# Reading an antibody interface on ribosomal protein bS20

A lone aspartate sits in a loop at an otherwise helical site on bS20, a protein of the bacterial small ribosomal subunit. The binder facing it is an antibody Fv.

Target sequence: MTQVPEVIEIPNIRSAEKRMRQNEKRWRLNRTRKIALKSVIRQIRLHLASQDKESARSLLPELAQAADKAARHHTIHKNKASRIKSRWTKKVESL

Starting Fv: VH: EVQLQQSGAELVKPGASVKLSCTASGFTLTNYWMHWVKQRPEQGLEWIGRIYPEYGWIKYDPKFQGKATITADTSSNSAYLQLSSLTSEDTAVYYCSREDPLYGLLYWGQGTLVTVSA VL: DIQMTQSPSSLSASLGGKVTITCKASQDIRQGLAWYQHKPGKGPRLLIHYADELAPGIPSRFSGSGSGRDYSFSISNLEPEDIATYYCLQYFPGYTFGGGTKLEIK

Structure prediction before any mutation:
């Protein structure tokens, strides 16, 4: 049995502060996922520029994992994740 | 925990061959580039070559073509470096390393000393 | 293929000081460059990758910079544990270590 409730404004203030902290955490996680995806893409570009098809191909599973993780957590749309995987696979295989 | 355990020190005669091992624990080496690096005090670190075990892709530094043979055995989760026609120039510590897709040569074995002496 | 010229070959510095080591590539390597610490009896330790990004667990007193062919690596607030040999490694394309720099703390 709960005690007599406190002034109603205190619970609303605490709820708003909790939502702000959660939103900041989500923003940081989304940025981290975008940075990880960009890092893999940067590496693939580096290897394509050096004509190193094998190194680029070895990164395609990592690219797929990073893109799918970003889509699963709504950092990017699933259609964008599919385009990223397809387009970079084509670029690597056409080398 | 990613770990690479290398075989013990070798004392070998000129003209012989030696095969060094690097056994992975905490991961399976099948889908990782495995590298070999030579370390001599006066020459510093020298890259020997690498292998991608799943597809058998192998690349050597030109200086080590004909000297080094890199192989892998996924059933034992191990990579190998064979050095042939040993000379005093081959006396060195040999390291294996697992490439990390984001950080490059991040994980290293403890090294194996090979001493070539008559 | 790509040659890496690392300077100096050795250097000596005081505790708490700062040192800078350079590597010059024979061609543009597009920041495909790493810095390693090597101590006897241990495998090399990755400090910096992509020319200026810290590896996991590496303190910020280590830093890297550069682009094109010219790269620098610095250690500030030198500690006794920093006694080691340091190497750059270019990895675009191929793999080429610099000649190394032996650091002594006096």
């Amino acid at each position: 049995m709960t005690q007599v409730p406190e002034v109603i404004e205190i619970p609303n203030i605490r709820s708003a502060e909790k939502r702000m902290r959660q939103n900041e955490k989500r923003w940081r996680l989304n940025r981290t996922r975008k940075i990880a995806l960009k890092s893999v893409i940067r590496q693939i570009r580096l290897h394509l520029a050096s004509q190193d098809k094998e190194s680029a191909r070895s990164l395609l599973p990592e690219l797929a994992q990073a893109a799918d993780k970003a889509a699963r957590h709504h950092t990017i749309h699933k259609n964008k994740a599919s385009r990223i995987k397809s387009r970079w696979t084509k670029k690597v295989e056409s080398l | 925990e990613v770990q690479l355990q290398q075989s013990g020190a070798e004392l070998v005669k000129p003209g012989a061959s030696v095969k060094l091992s690097c056994t992975a624990s905490g991961f399976t080496l099948t889908n990782y580039w495995m590298h070999w690096v030579k370390q001599r005090p006066e020459q510093g670190l020298e890259w020997i070559g690498r292998i991608y075990p799943e597809y058998g892709w192998i690349k050597y530094d030109p200086k080590f073509q004909g000297k080094a043979t890199i192989t892998a055995d996924t059933s034992s989760n191990s990579a190998y470096l064979q050095l042939s026609s040993l000379t005093s120039e081959d006396t060195a510590v040999y390291y294996c390393s697992r490439e990390d897709p984001l950080y490059g040569l991040l994980y290293w074995g403890q090294g194996t000393l090979v001493t070539v002496s008559a | 293929d790509i040659q890496m010229t690392q300077s100096p070959s050795s250097l000596s510095a005081s505790l708490g000081g700062k040192v800078t080591i350079t590597c010059k590539a024979s061609q543009d390597i597009r920041q495909g460059l790493a810095w390693y610490q090597h101590k006897p009896g241990k495998g090399p330790r990755l400090l910096i990758h992509y020319a200026d990004e810290l590896a996991p667990g590496i303190p910020s007193r280590f830093s890297g910079s550069g682009s094109g062919r010219d790269y620098s690596f610095s250690i500030s607030n030198l500690e006794p544990e920093d006694i080691a040999t340091y190497y750059c490694l270019q990895y675009f394309p191929g793999y080429t270590f610099g000649g190394g720099t032996k650091l002594e703390i006096k």

All structures and binding changes here come from computed predictions, not measurements. H: and L: mark the binder's heavy and light chains, each numbered sequentially, and unprefixed residues belong to the target. Each mutant is built on and compared with the reference, the best design so far.

## 1. L:F92K

L:F92, in CDR-L3, rests against L46, A49 and S50. Should a lysine here be considered a predicted gain of binding?

No, it is predicted to lose binding. The mutant has no reliable pose, probably because a flexible, charged side chain covers this largely nonpolar patch poorly.

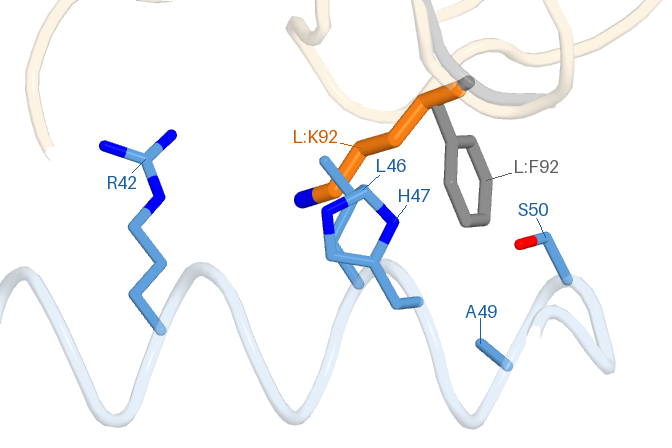
L:F92K laid onto the reference pose, old side chain gray and new orange, with target R42, L46, H47, A49 and S50 in blue. Here and below, any dashes link polar atoms that lie close in one sampled model; the discussion ignores those that don't recur across predictions.

## 2. L:R30H

L:R30, in CDR-L1, grazes L46 and A49. With histidine, does the model show a gain, a loss or a wash?

A gain, and this mutant becomes the reference. The smaller, mostly neutral histidine only brushes L46, so the contacts do not explain the improvement.

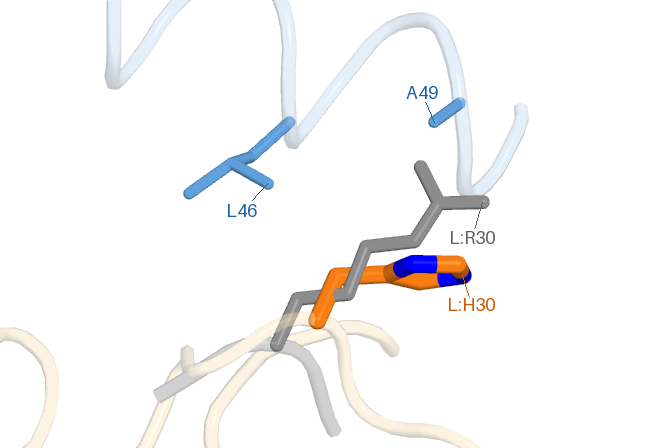
L:R30H near L46 and A49.

## 3. L:Q31K and L:Y95S

L:Q31 in CDR-L1 just reaches R42, while L:Y95 in CDR-L3 makes no lasting contact. Do these replacements leave predicted binding unchanged?

No, it goes up, and both are carried forward. Neither new side chain holds a target contact, so the cause is unclear and neither can take sole credit.

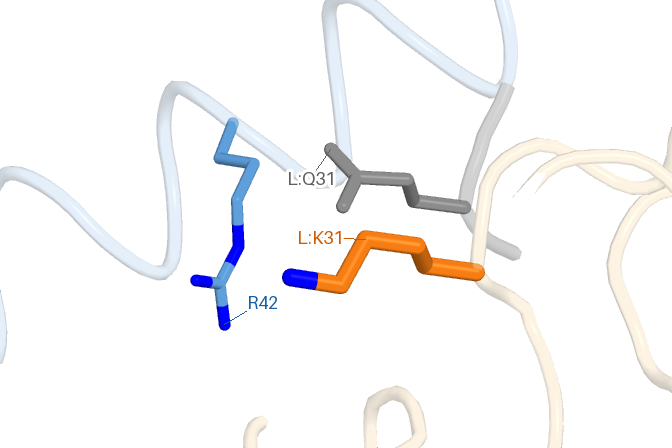
L:Q31K near R42.

## 4. L:G94S

L:G94, in CDR-L3, has no regular contact with the target. Would serine make the modelled binding any different?

No, essentially no different, so glycine stays. Serine also misses the target, and the loop apparently tolerates its small side chain.

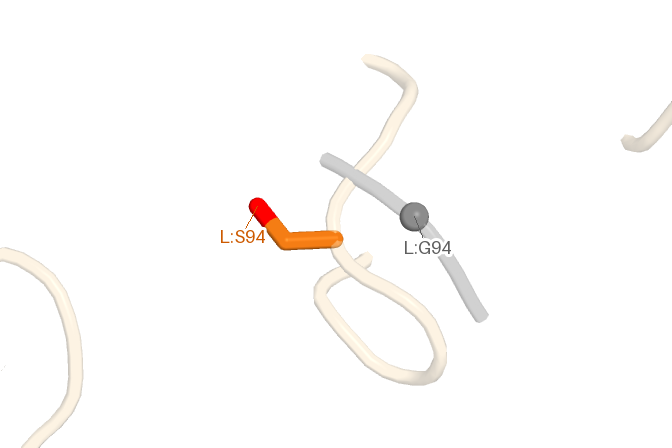
L:G94S, with no target residue close enough to draw.

## 5. H:W57K and H:P101L

H:W57 in CDR-H2 lies against E54, R57 and S58. H:P101 in CDR-H3 packs against E62, and its backbone hydrogen-bonds to Q43. Is this mutant predicted to gain binding?

No, the model shows a large loss and cannot place it confidently. Lysine lacks tryptophan's broad face, and leucine lacks proline's backbone constraint, so either could be responsible.

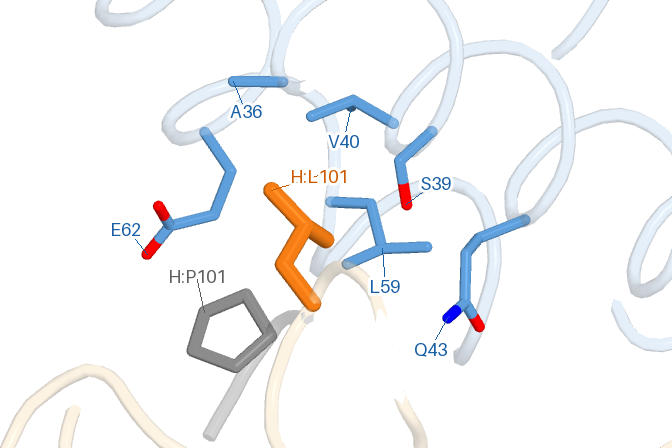
H:P101L amid A36, S39, V40, Q43, L59 and E62.

## 6. H:Y55G

H:Y55 belongs to CDR-H2 but keeps no hold on the target. Is trimming it to glycine a predicted gain, loss or wash?

A wash, and the reference stands. Glycine makes no contact either, suggesting that this ring contributes little to the interface.

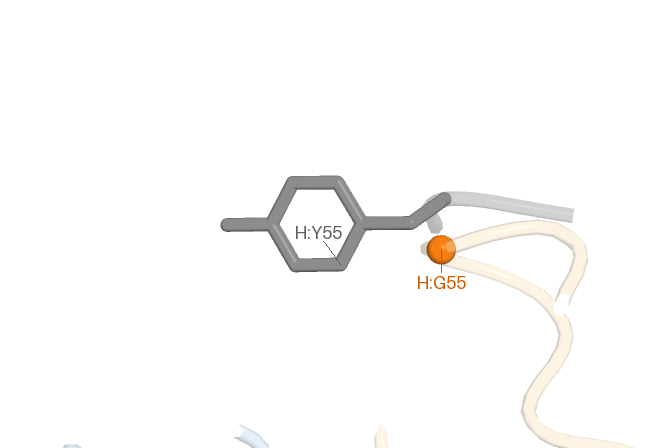
H:Y55G, with no target residue in drawing range.

## 7. H:L29I

H:L29, in CDR-H1, does not engage the target. Does isoleucine leave computed binding unchanged?

Yes, about unchanged, so it is not adopted here. Isoleucine also stays clear of the target, and its similar size and greasiness probably make it an even exchange.

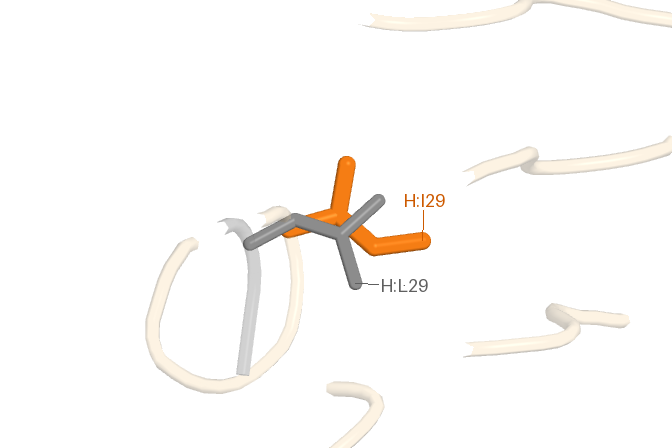
H:L29I, with no target residue nearby to show.

## 8. H:R50I and L:H30W

H:R50 in CDR-H2 forms a salt bridge with the loop aspartate, D52, and a hydrogen bond with S55. L:H30 skims L46. Would this mutant be expected to bind any differently?

Yes, far more weakly, with no dependable pose. Isoleucine can make neither of arginine's polar interactions, though the bulky tryptophan may also crowd the interface.

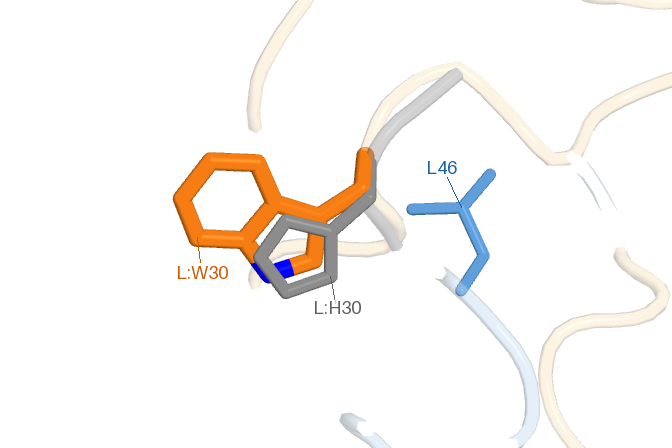
L:H30W laid onto the reference pose near L46.

## 9. H:R50N and H:P101H

H:R50 holds D52 and S55, while H:P101 meets Q43 and E62. Should asparagine and histidine here count as a predicted gain?

No, they bring a large predicted loss, and the placement is uncertain. Asparagine is polar but short and uncharged, so it cannot restore the salt bridge. Losing proline may also disturb CDR-H3.

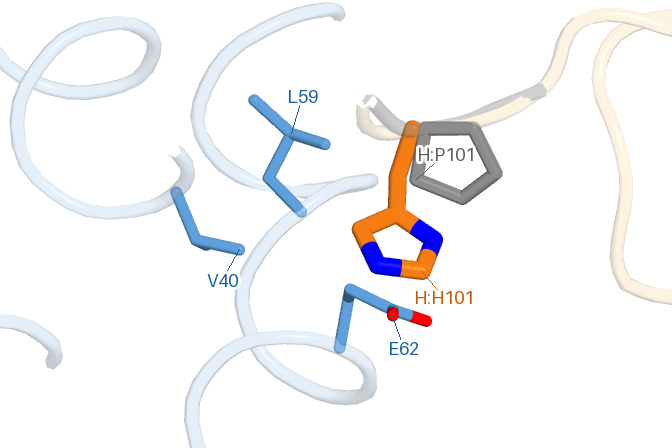
H:P101H laid onto the reference pose near V40, L59 and E62.

## 10. H:L29I and L:P93K

H:L29 makes no steady contact, and L:P93 in CDR-L3 lightly touches S50. In the model, is this pair a gain, a loss or a wash?

A large gain, and both enter the reference. Isoleucine remains out of contact and lysine only grazes S50, but other contacts shift. H:L102 gains packing against S39 and V40, and L:Y91 against L46, while H:P101 loses its backbone hydrogen bond to Q43.

H:L29I alone was neutral, which points to L:P93K, although the two may cooperate. Removing proline perhaps lets CDR-L3 relax and the Fv settle better against the target's nonpolar side chains.

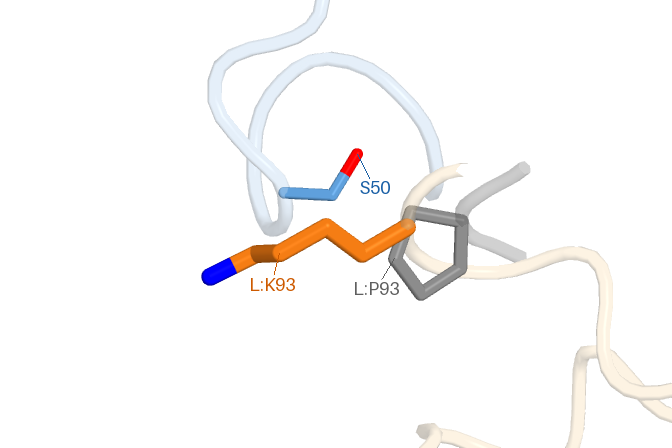
L:P93K beside S50.

## 11. H:R50A and L:E53H

H:R50 pairs with D52 and bonds to S55, while L:E53 in CDR-L2 forms a salt bridge with R42. Do these replacements leave predicted binding unchanged?

No, it falls sharply, and no trustworthy pose emerges. Each replacement removes a charge that complements the target, but their separate costs are unknown.

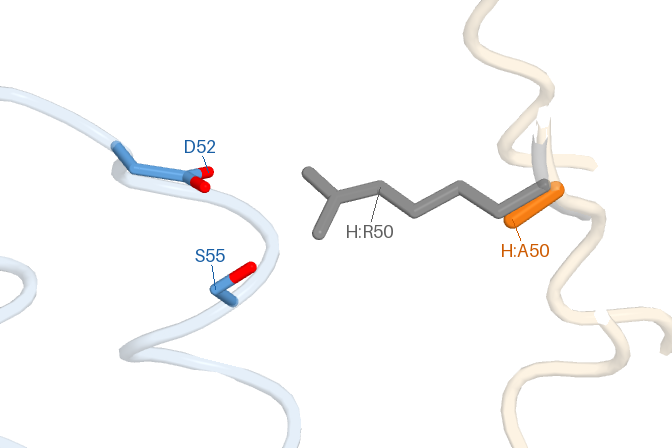
H:R50A laid onto the reference pose near D52 and S55.

## 12. L:G32D and L:Y91Q

L:G32 in CDR-L1 sits at the edge of L46, and L:Y91 in CDR-L3 packs against it. Would aspartate and glutamine alter the modelled binding?

Yes, it becomes much weaker, and the pose is unresolved. A charge beside L46 and the loss of a covering ring both plausibly suit leucine poorly.

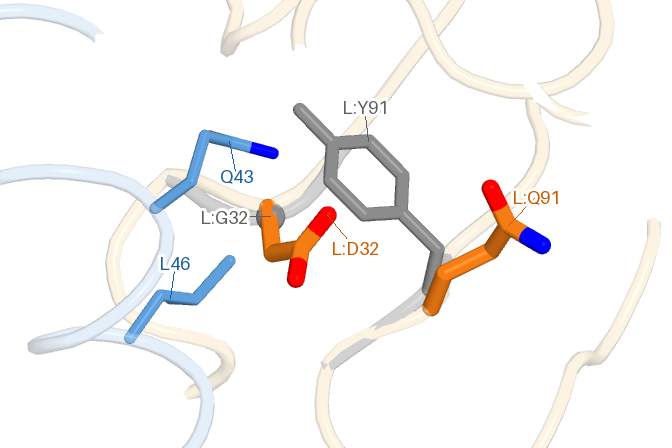
L:Y91Q and L:G32D laid onto the reference pose near Q43 and L46.

## 13. H:Y52N and L:F92I

H:Y52 in CDR-H2 leans on S58. L:F92 covers L46, A49 and S50, and its backbone hydrogen-bonds to S50. Does this mutant gain binding in the prediction?

No, it loses heavily and has no convincing pose. Isoleucine is nonpolar but may lack phenylalanine's reach, and the loss of tyrosine's ring could matter just as much.

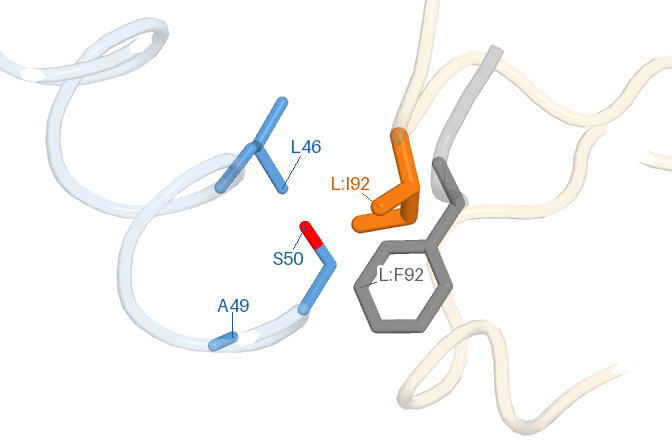
L:F92I near L46, A49 and S50.

## 14. H:E54G

H:E54, in CDR-H2, has no stable target partner. Is glycine a computed gain, loss or wash?

A wash, so glutamate stays. Glycine makes no contact, and although H:W57 picks up packing against S58, that evidently adds little.

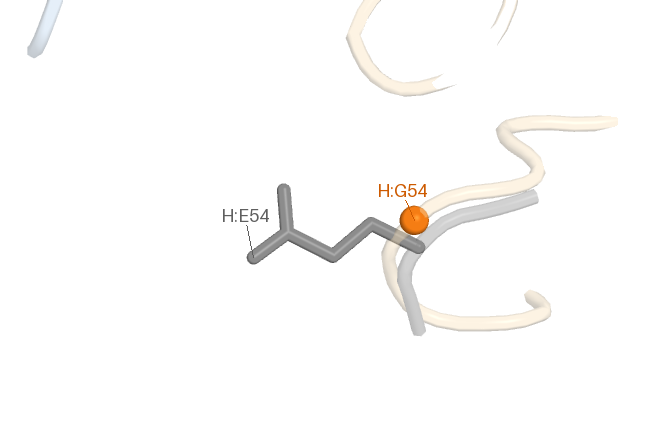
H:E54G, with no target residue near enough to draw.

## 15. H:R50S and H:Y52W

H:R50 binds D52 and S55, and nearby H:Y52 rests on S58. Does this pair leave expected binding unchanged?

No, it drops steeply, without a credible pose. Serine cannot supply arginine's charge or length, and the larger tryptophan may add a fitting problem of its own.

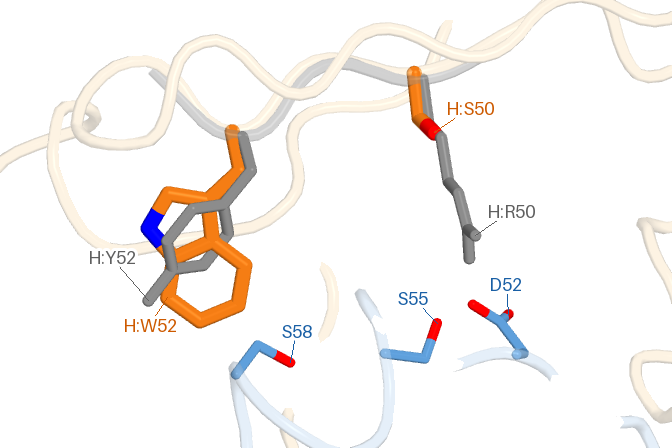
H:Y52W and H:R50S laid onto the reference pose near D52, S55 and S58.

## What this target wants

The best design is mutant 10, which carries H:L29I, L:R30H, L:Q31K, L:P93K and L:Y95S. It has a confidently modelled interface and is predicted to bind far better than the start.

Final Fv: VH: EVQLQQSGAELVKPGASVKLSCTASGFTITNYWMHWVKQRPEQGLEWIGRIYPEYGWIKYDPKFQGKATITADTSSNSAYLQLSSLTSEDTAVYYCSREDPLYGLLYWGQGTLVTVSA VL: DIQMTQSPSSLSASLGGKVTITCKASQDIHKGLAWYQHKPGKGPRLLIHYADELAPGIPSRFSGSGSGRDYSFSISNLEPEDIATYYCLQYFKGSTFGGGTKLEIK

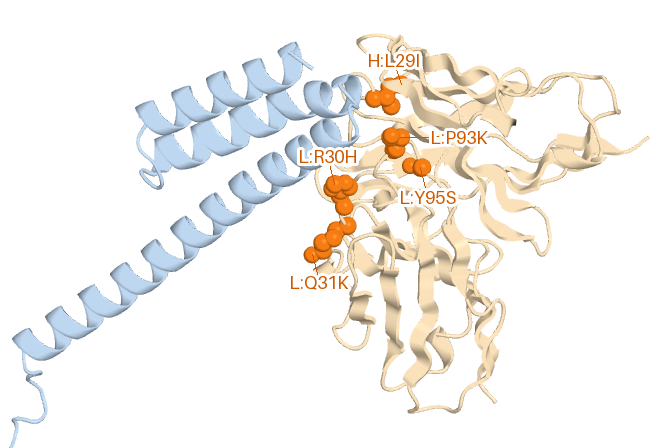
The final complex, target pale blue and binder pale orange, with side chains that differ from the start as orange spheres.

The predictions favor complementary charges: H:R50 facing D52 and S55, and L:E53 facing R42. Every mutant lacking either fares much worse, though each also carries another replacement.

They also favor broad aromatic side chains against the helices. L:F92 and L:Y91 cover the L46 patch, L:Y50 meets R42, and H:W33, H:Y52 and H:W57 share the stretch from E54 to S58. In CDR-H3, nonpolar H:P101 and H:L102 pack against E62, S39 and V40.

The predicted gains come from the margins, mainly in CDR-L1 and CDR-L3, with the main contact residues intact. The models argue against putting lysine at L:92 and, less directly, against placing polar groups over L46, stripping rings from the contact surface, replacing H:P101 or breaking the salt bridges.